# Fitting a nanobody to a WYL domain

How does a binder grip a surface where greasy and polar groups lie side by side? This site on a WYL domain-containing protein from Clostridium sp. BL8 is built mostly from strands, mixing methionine, leucine and isoleucine with asparagine, glutamine and glutamate. Covering polar groups costs them their water, so burial has to pay its way.

Target: MYDNYLKTSLEAHKAINIMYMKNSEITQRKIKVLKIRDEDIEAFCYLRHGIRHFRKENILAVEYIQ

Starting nanobody: QVQLVETGGGLVQPGGSLRLSCAASGFTSNIFLSGWARQVPGKGLEWVSYILDNGRIRYQDSVKGRFTISRDNAKSTVYLQMNSLKPEDTAVYYCATILAERVFAPDGFSWGQGTQVTVSS

In silico complex, binder last:
């Protein structure tokens, strides 16, 4: 879905911004992708200050951080 | 500036149906997200459903199978068909949009005034 953005974050060790839906809330999160799976990713989440899992289907938008 | 006007709220008995409409105007760019959130009495604001510019649709689990979101791009209007309504659906329903250039902007959401939906015997 946003595979190029996710791969770039993983391979270049770069943070990206995502718009994410969970538990009836839409939030913006800065993350650095650590592992890409079929249905989810594992990433460091700067908002939560820790490693979190994000379902790919709940990622609404992605942008590179300039 | 974006203006959103909701219509279609009202009082309905449990098991009934309502159709909400949200007409959008005051912009020239594309819409990234159109959707509905609701304010249940005594609780915070929660998302109900949305449609993205790529056609993706999501529903809150509690409304799946009962609510259907749709849009008419020619009219810049989004709809929420609410069937099999329950008392717990009682809330003020707000239409919301994000313009494509506002996706990651602070306060990128534009909101309507809200329309009351009351489900009671």
């Amino acid at each position: 879905m946003y595979d190029n953005y996710l791969k770039t974050s993983l391979e270049a060790h770069k943070a990206i911004n995502i718009m994410y839906m969970k538990n009836s809330e839409i939030t913006q999160r800065k993350i650095k992708v650590l592992k890409i799976r079929d249905e989810d990713i594992e990433a460091f989440c700067y908002l939560r200050h820790g490693i979190r899992h994000f379902r790919k289907e709940n990622i609404l938008a992605v942008e590179y951080i300039q | 500036q974006v203006q959103l006007v909701e219509t279609g709220g009202g009082l309905v008995q449990p098991g009934g149906s309502l159709r909400l409409s949200c007409a959008a105007s005051g912009f020239t760019s594309n819409i990234f997200l159109s959707g509905w959130a609701r304010q249940v009495p005594g609780k915070g604001l929660e998302w109900v459903s949305y449609i993205l510019d790529n056609g993706r649709i999501r529903y809150q689990d509690s409304v799946k199978g009962r609510f259907t979101i749709s849009r008419d791009n020619a009219k810049s209007t989004v709809y929420l068909q609410m069937n099999s309504l329950k008392p717990e659906d009682t809330a003020v329903y707000y239409c919301a949009t994000i313009l494509a250039e506002r996706v990651f902007a602070p306060d990128g959401f534009s909101w309507g005034q809200g329309t009351q939906v009351t489900v009671s015997s």

Numbering runs sequentially along each chain, without an antibody scheme. All structures and binding effects here are computed, and none is measured. Each variant is built from and compared with the reference, the best design so far. Replacements are always in the binder.

## 1. R58->W

In CDR2, R58 lies against target E57 and hydrogen-bonds to its backbone. Is an aromatic ring worth that bond?

Prediction: Affinity rises, and this variant becomes the reference. W58 meets target M21 instead, while binder L52 loses contact with target L60. Covering methionine probably repays more than the polar contact did.

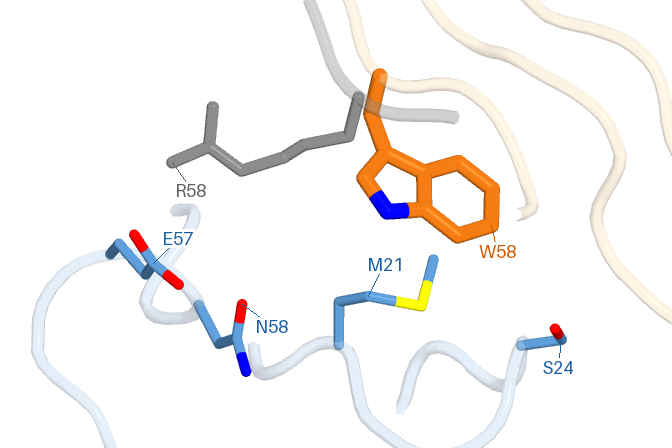
R58->W near target M21, S24, E57 and N58, with the old side chain gray, the new one orange and target residues blue. Only one of the repeated predictions is pictured each time, with dashes for its possible hydrogen bonds; the text goes by what most predictions agree on, which may be fewer bonds.

## 2. L33->K, N54->S, V103->F, F109->L

L33 in CDR1 grazes target I26 and L60, and N54 in CDR2 grazes target M1. In CDR3, V103 contacts target M19 and bonds through its backbone to Q28, while F109 rests on target I26. What do these replacements do together?

Prediction: Affinity falls sharply, with no reliable bound arrangement. A charge near nonpolar residues or extra bulk at 103 could be responsible, but neither is isolated.

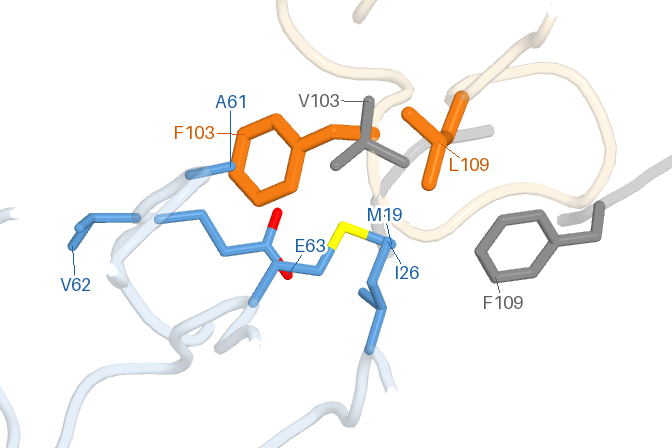
V103->F and F109->L with target M19, I26, A61, V62 and E63.

## 3. R56->N

R56 in CDR2 only brushes target M1 in this reference. Does its length or charge matter?

Prediction: Affinity is about unchanged, and the reference stays. N56 makes no lasting target contact, suggesting that arginine contributes little here.

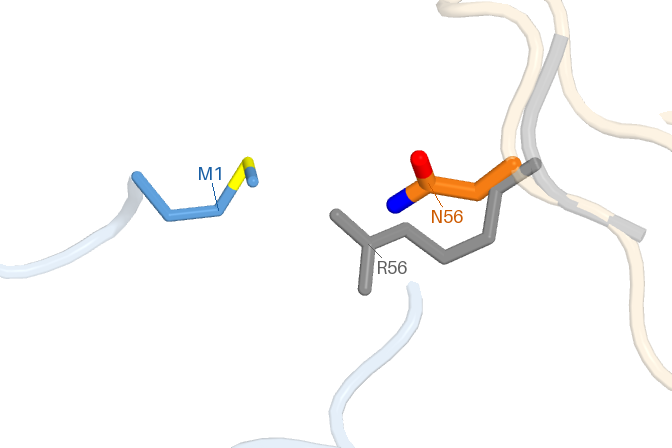
R56->N beside target M1.

## 4. F104->K

F104 in CDR3 lies across target N17, I18, M19, Q28, A61, V62 and E63, with a backbone hydrogen bond to Q28. Could lysine take advantage of the glutamate?

Prediction: Affinity falls steeply, and no convincing pose emerges. A thin, charged chain probably cannot replace the ring's broad nonpolar face.

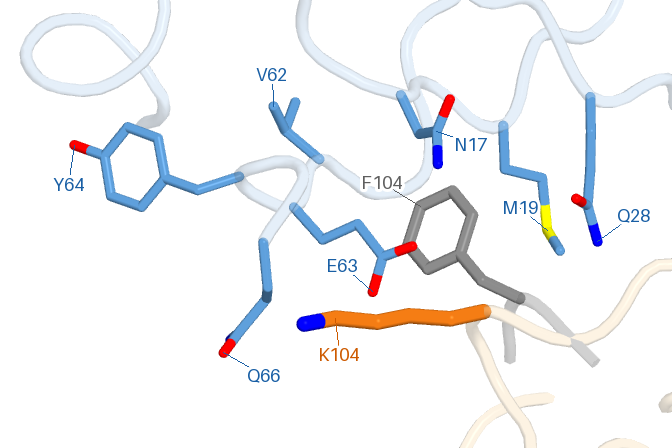
F104->K laid onto the earlier design's pose, with target N17, M19, Q28, V62, E63, Y64 and Q66.

## 5. Y50->L

Y50 in CDR2 touches target M21, I26 and L60. How does a smaller, aliphatic residue fare?

Prediction: Affinity rises, making this the reference, with W58 and L50. Leucine keeps the same partners, although binder F32 loses target L60 and binder V103 loosens from target M19. Leucine may fit this greasy cluster more easily, with no hydroxyl to accommodate.

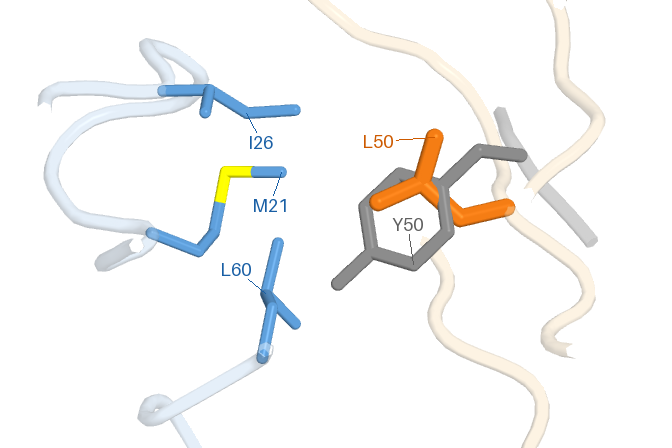
Y50->L against target M21, I26 and L60.

## 6. L33->Y, L50->M, V103->L, F104->Y

L33 skims target M19 and L60, and V103 skims target M19, Q28 and A61. L50 covers the target's M21 cluster, and F104 its patch from N17 to E63. Is there room for longer side chains?

Prediction: Affinity drops heavily, and the binder finds no dependable placement. Crowding or a buried hydroxyl is plausible, though no single replacement can be blamed.

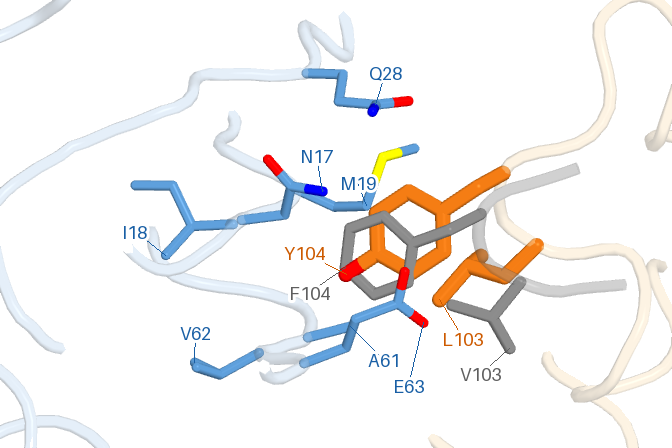
F104->Y and V103->L near target N17, I18, M19, Q28, A61, V62 and E63.

## 7. V103->P

V103 makes only light contact with target M19, Q28 and A61. What happens if proline stiffens the loop?

Prediction: Affinity falls, so valine stays. P103 just brushes target M19, while binder F104 gains a backbone hydrogen bond to target Q28. The contacts do not clearly explain the loss; proline may constrain the loop unfavorably.

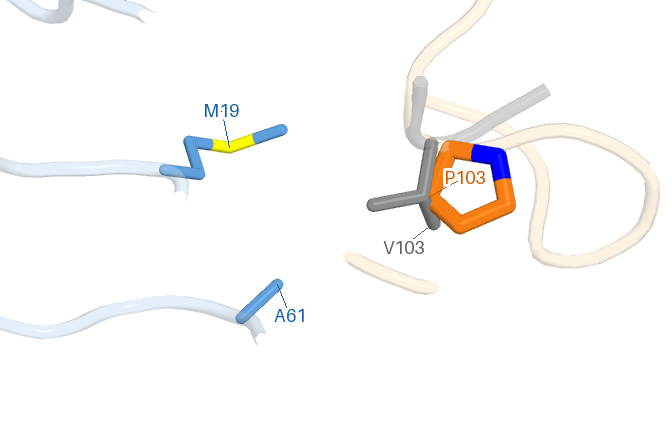
V103->P beside target M19 and A61.

## 8. S34->T, L50->Y, W58->R, I98->L

S34 in CDR1 has no steady target partner, and I98 in CDR3 touches target M19. L50 meets target M21, I26 and L60, and W58 meets target M21 and S24. How do the original residues at 50 and 58 perform alongside two conservative replacements?

Prediction: There is a large fall in affinity. R58 hydrogen-bonds to target N58 and the E57 backbone, and L98 keeps target M19. Both Y50 and F109 lack contact with target I26, and binder R56 loses its bond to target I59. Undoing two earlier gains probably explains much of this, though the other replacements may contribute.

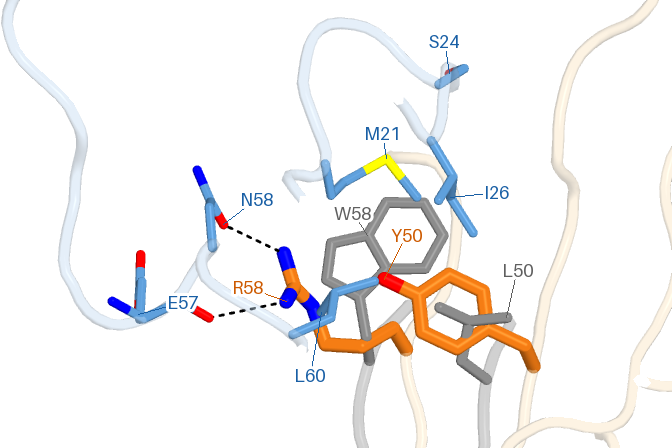
L50->Y and W58->R with target M21, S24, I26, E57, N58 and L60.

## 9. I31->V

I31 in CDR1 has no persistent target contact. Does trimming it matter?

Prediction: Affinity holds about level, and the reference is unchanged. V31 also stays clear of the target. Binder F109 loses target I26, suggesting that this contact is dispensable.

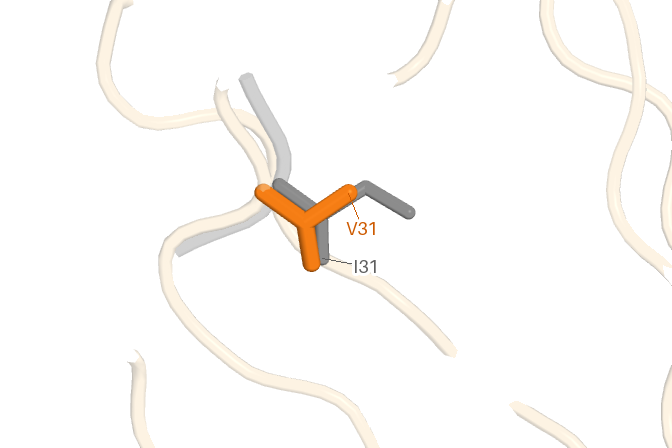
I31->V, with no target residue close enough to draw.

## 10. A105->S

A105 in CDR3 grazes target Q28. Can a hydroxyl find a partner there?

Prediction: Affinity stays much the same, and alanine is retained. S105 makes no steady target contact, so its hydroxyl probably faces water.

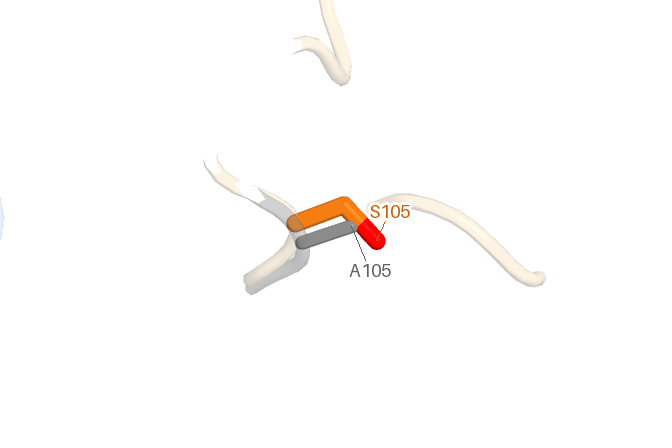
A105->S, with no target residue near enough to show.

## 11. L50->K

L50 sits against target M21, I26 and L60. Can lysine's hydrocarbon stem do the same job?

Prediction: Affinity plunges, and no trustworthy pose is found. This cluster accepts tyrosine and prefers leucine, but it probably offers nothing to offset burying a charge.

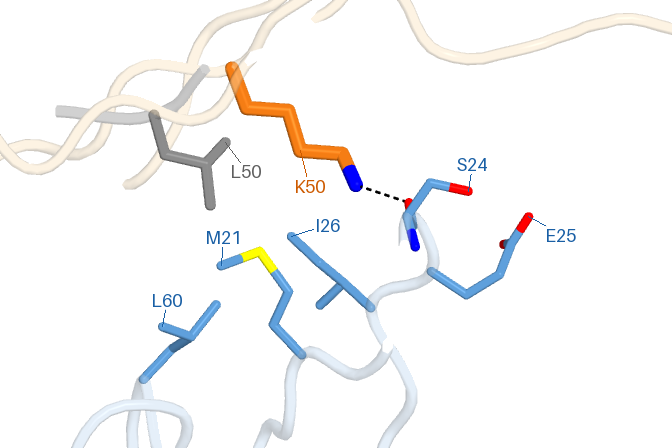
L50->K near target M21, S24, E25, I26 and L60.

## 12. W58->L, F104->L, A105->H, F109->I

W58 touches target M21 and S24, F104 spans the target patch around M19, A105 grazes target Q28, and F109 meets target I26. What follows when these aromatics become aliphatic and alanine becomes histidine?

Prediction: Affinity falls a long way. L58 reaches target M21 and L60, but L104 misses target N17 and I18, and H105 and I109 have no steady partners. Binder L50 loses target M21, while binder Q60 gains a hydrogen bond to target S24. Reduced coverage is a likely cause, though the replacements cannot be separated.

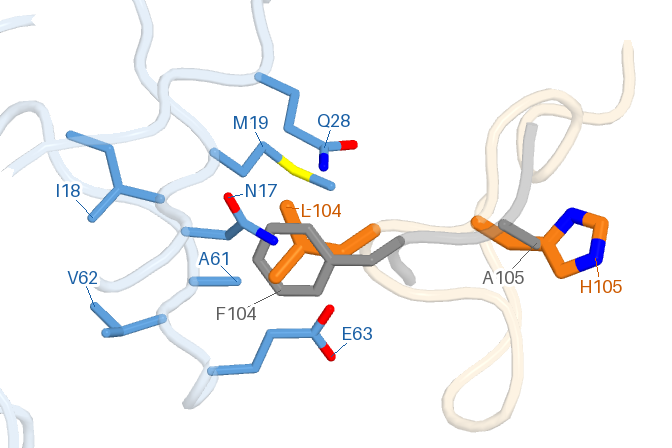
F104->L and A105->H with target N17, I18, M19, Q28, A61, V62 and E63.

## 13. F104->R

F104 covers target M19 and its neighbors, including E63. Can arginine's flat, charged tip stand in for the ring?

Prediction: Affinity declines sharply, without a credible bound pose. As with lysine, any attraction to target E63 seems insufficient to replace nonpolar contact.

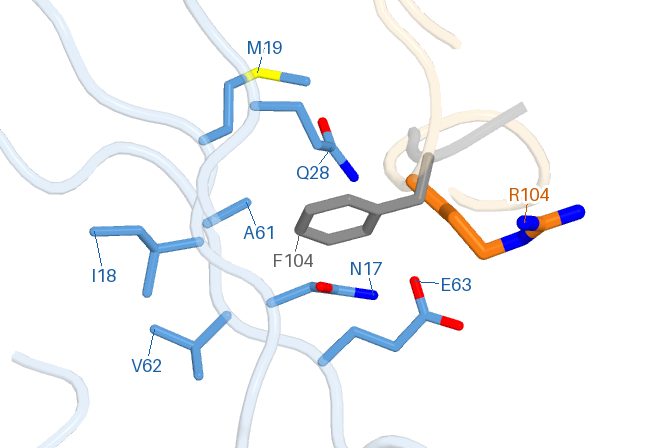
F104->R among target N17, I18, M19, Q28, A61, V62 and E63.

## 14. R56->Y

In this reference, R56 hydrogen-bonds to the backbone of target I59. What does tyrosine offer instead?

Prediction: Affinity scarcely moves, and arginine stays. Y56 contacts target M1 and L60 and bonds to the E57 backbone. Since asparagine also makes little difference, this position appears permissive.

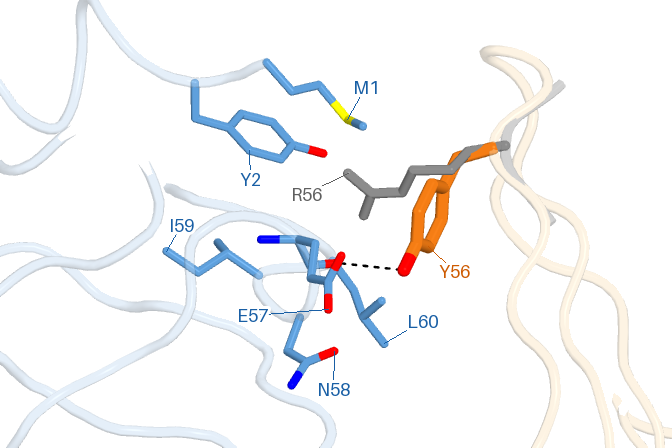
R56->Y near target M1, Y2, E57, N58, I59 and L60.

## 15. F104->Q

The partners of F104 include polar target residues N17, Q28 and E63. Would a neutral amide suit them?

Prediction: The loss of affinity is large. Q104 retains only target E63, although binder V103 gains a backbone hydrogen bond to target Q28. Charge alone therefore seems not to explain the earlier losses at 104; the ring's breadth and nonpolar character probably matter.

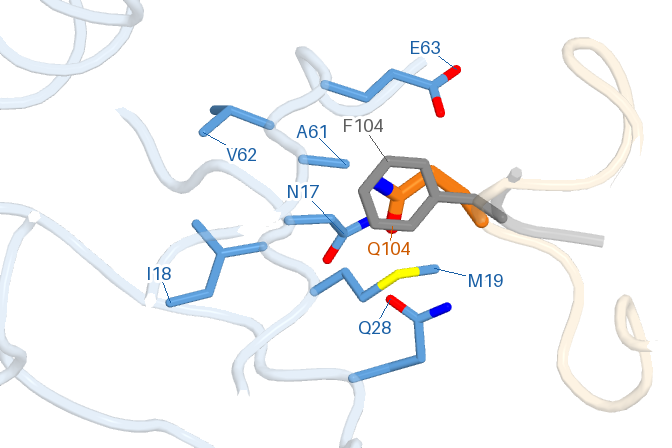
F104->Q with target N17, I18, M19, Q28, A61, V62 and E63.

## 16. I31->V, N54->D, V103->I, D107->N

I31, N54 and CDR3's D107 lack steady target contacts, while V103 lightly touches target M19, Q28 and A61. What do these modest shifts in size and charge add up to?

Prediction: Affinity rises, and all four replacements enter the reference. I103 settles against target M19 and D54 against target M1, while V31 and N107 remain unengaged. Binder R56 now contacts and hydrogen-bonds to target Y2, and also bonds to the L60 backbone. These contacts may explain the gain, but only I31->V has been tried alone, with little effect.

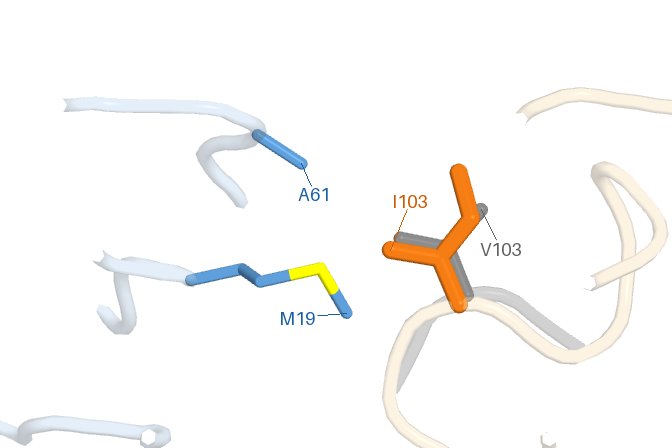
V103->I beside target M19 and A61.

## What this target wants

The best design is variant 16, carrying I31->V, Y50->L, N54->D, R58->W, V103->I and D107->N. Its predicted affinity is far above that of the start, and its modelled interface is moderately confident.

Final nanobody: QVQLVETGGGLVQPGGSLRLSCAASGFTSNVFLSGWARQVPGKGLEWVSLILDDGRIWYQDSVKGRFTISRDNAKSTVYLQMNSLKPEDTAVYYCATILAERIFAPNGFSWGQGTQVTVSS

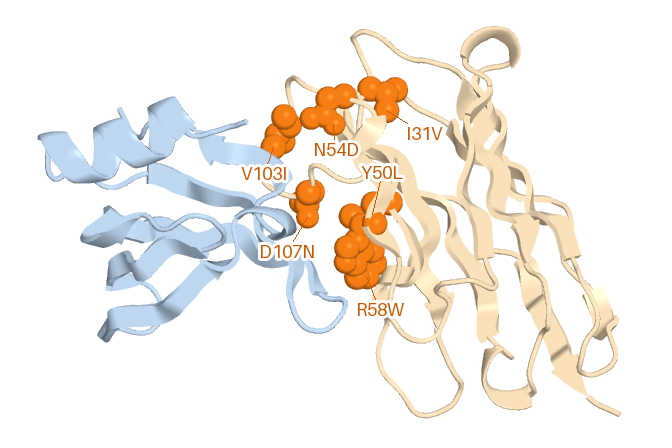
The final complex, with the target pale blue, the binder pale orange and side chains that differ from the start as orange spheres.

The predictions favor phenylalanine at binder position 104, spread over target N17, I18, M19, Q28, A61, V62 and E63. Around target M21, they favor leucine at 50, which also reaches I26, and tryptophan at 58, which also reaches S24. Binder framework residue W47 contacts target M21, S24, E25 and I26 and shares a backbone hydrogen bond with S24, while binder F32 touches target A61; neither is tested by replacement.

A branched nonpolar residue at 103 appears to suit target M19, though the evidence for isoleucine, like that for D54, comes only from a combined variant. Positions 31, 56 and 105 tolerate the replacements tried there singly. The predictions argue against lysine at 50, proline at 103, and lysine, arginine or glutamine at 104. Overall, they favor well-fitted nonpolar cover of target M19 and M21, with polar contacts around the edge.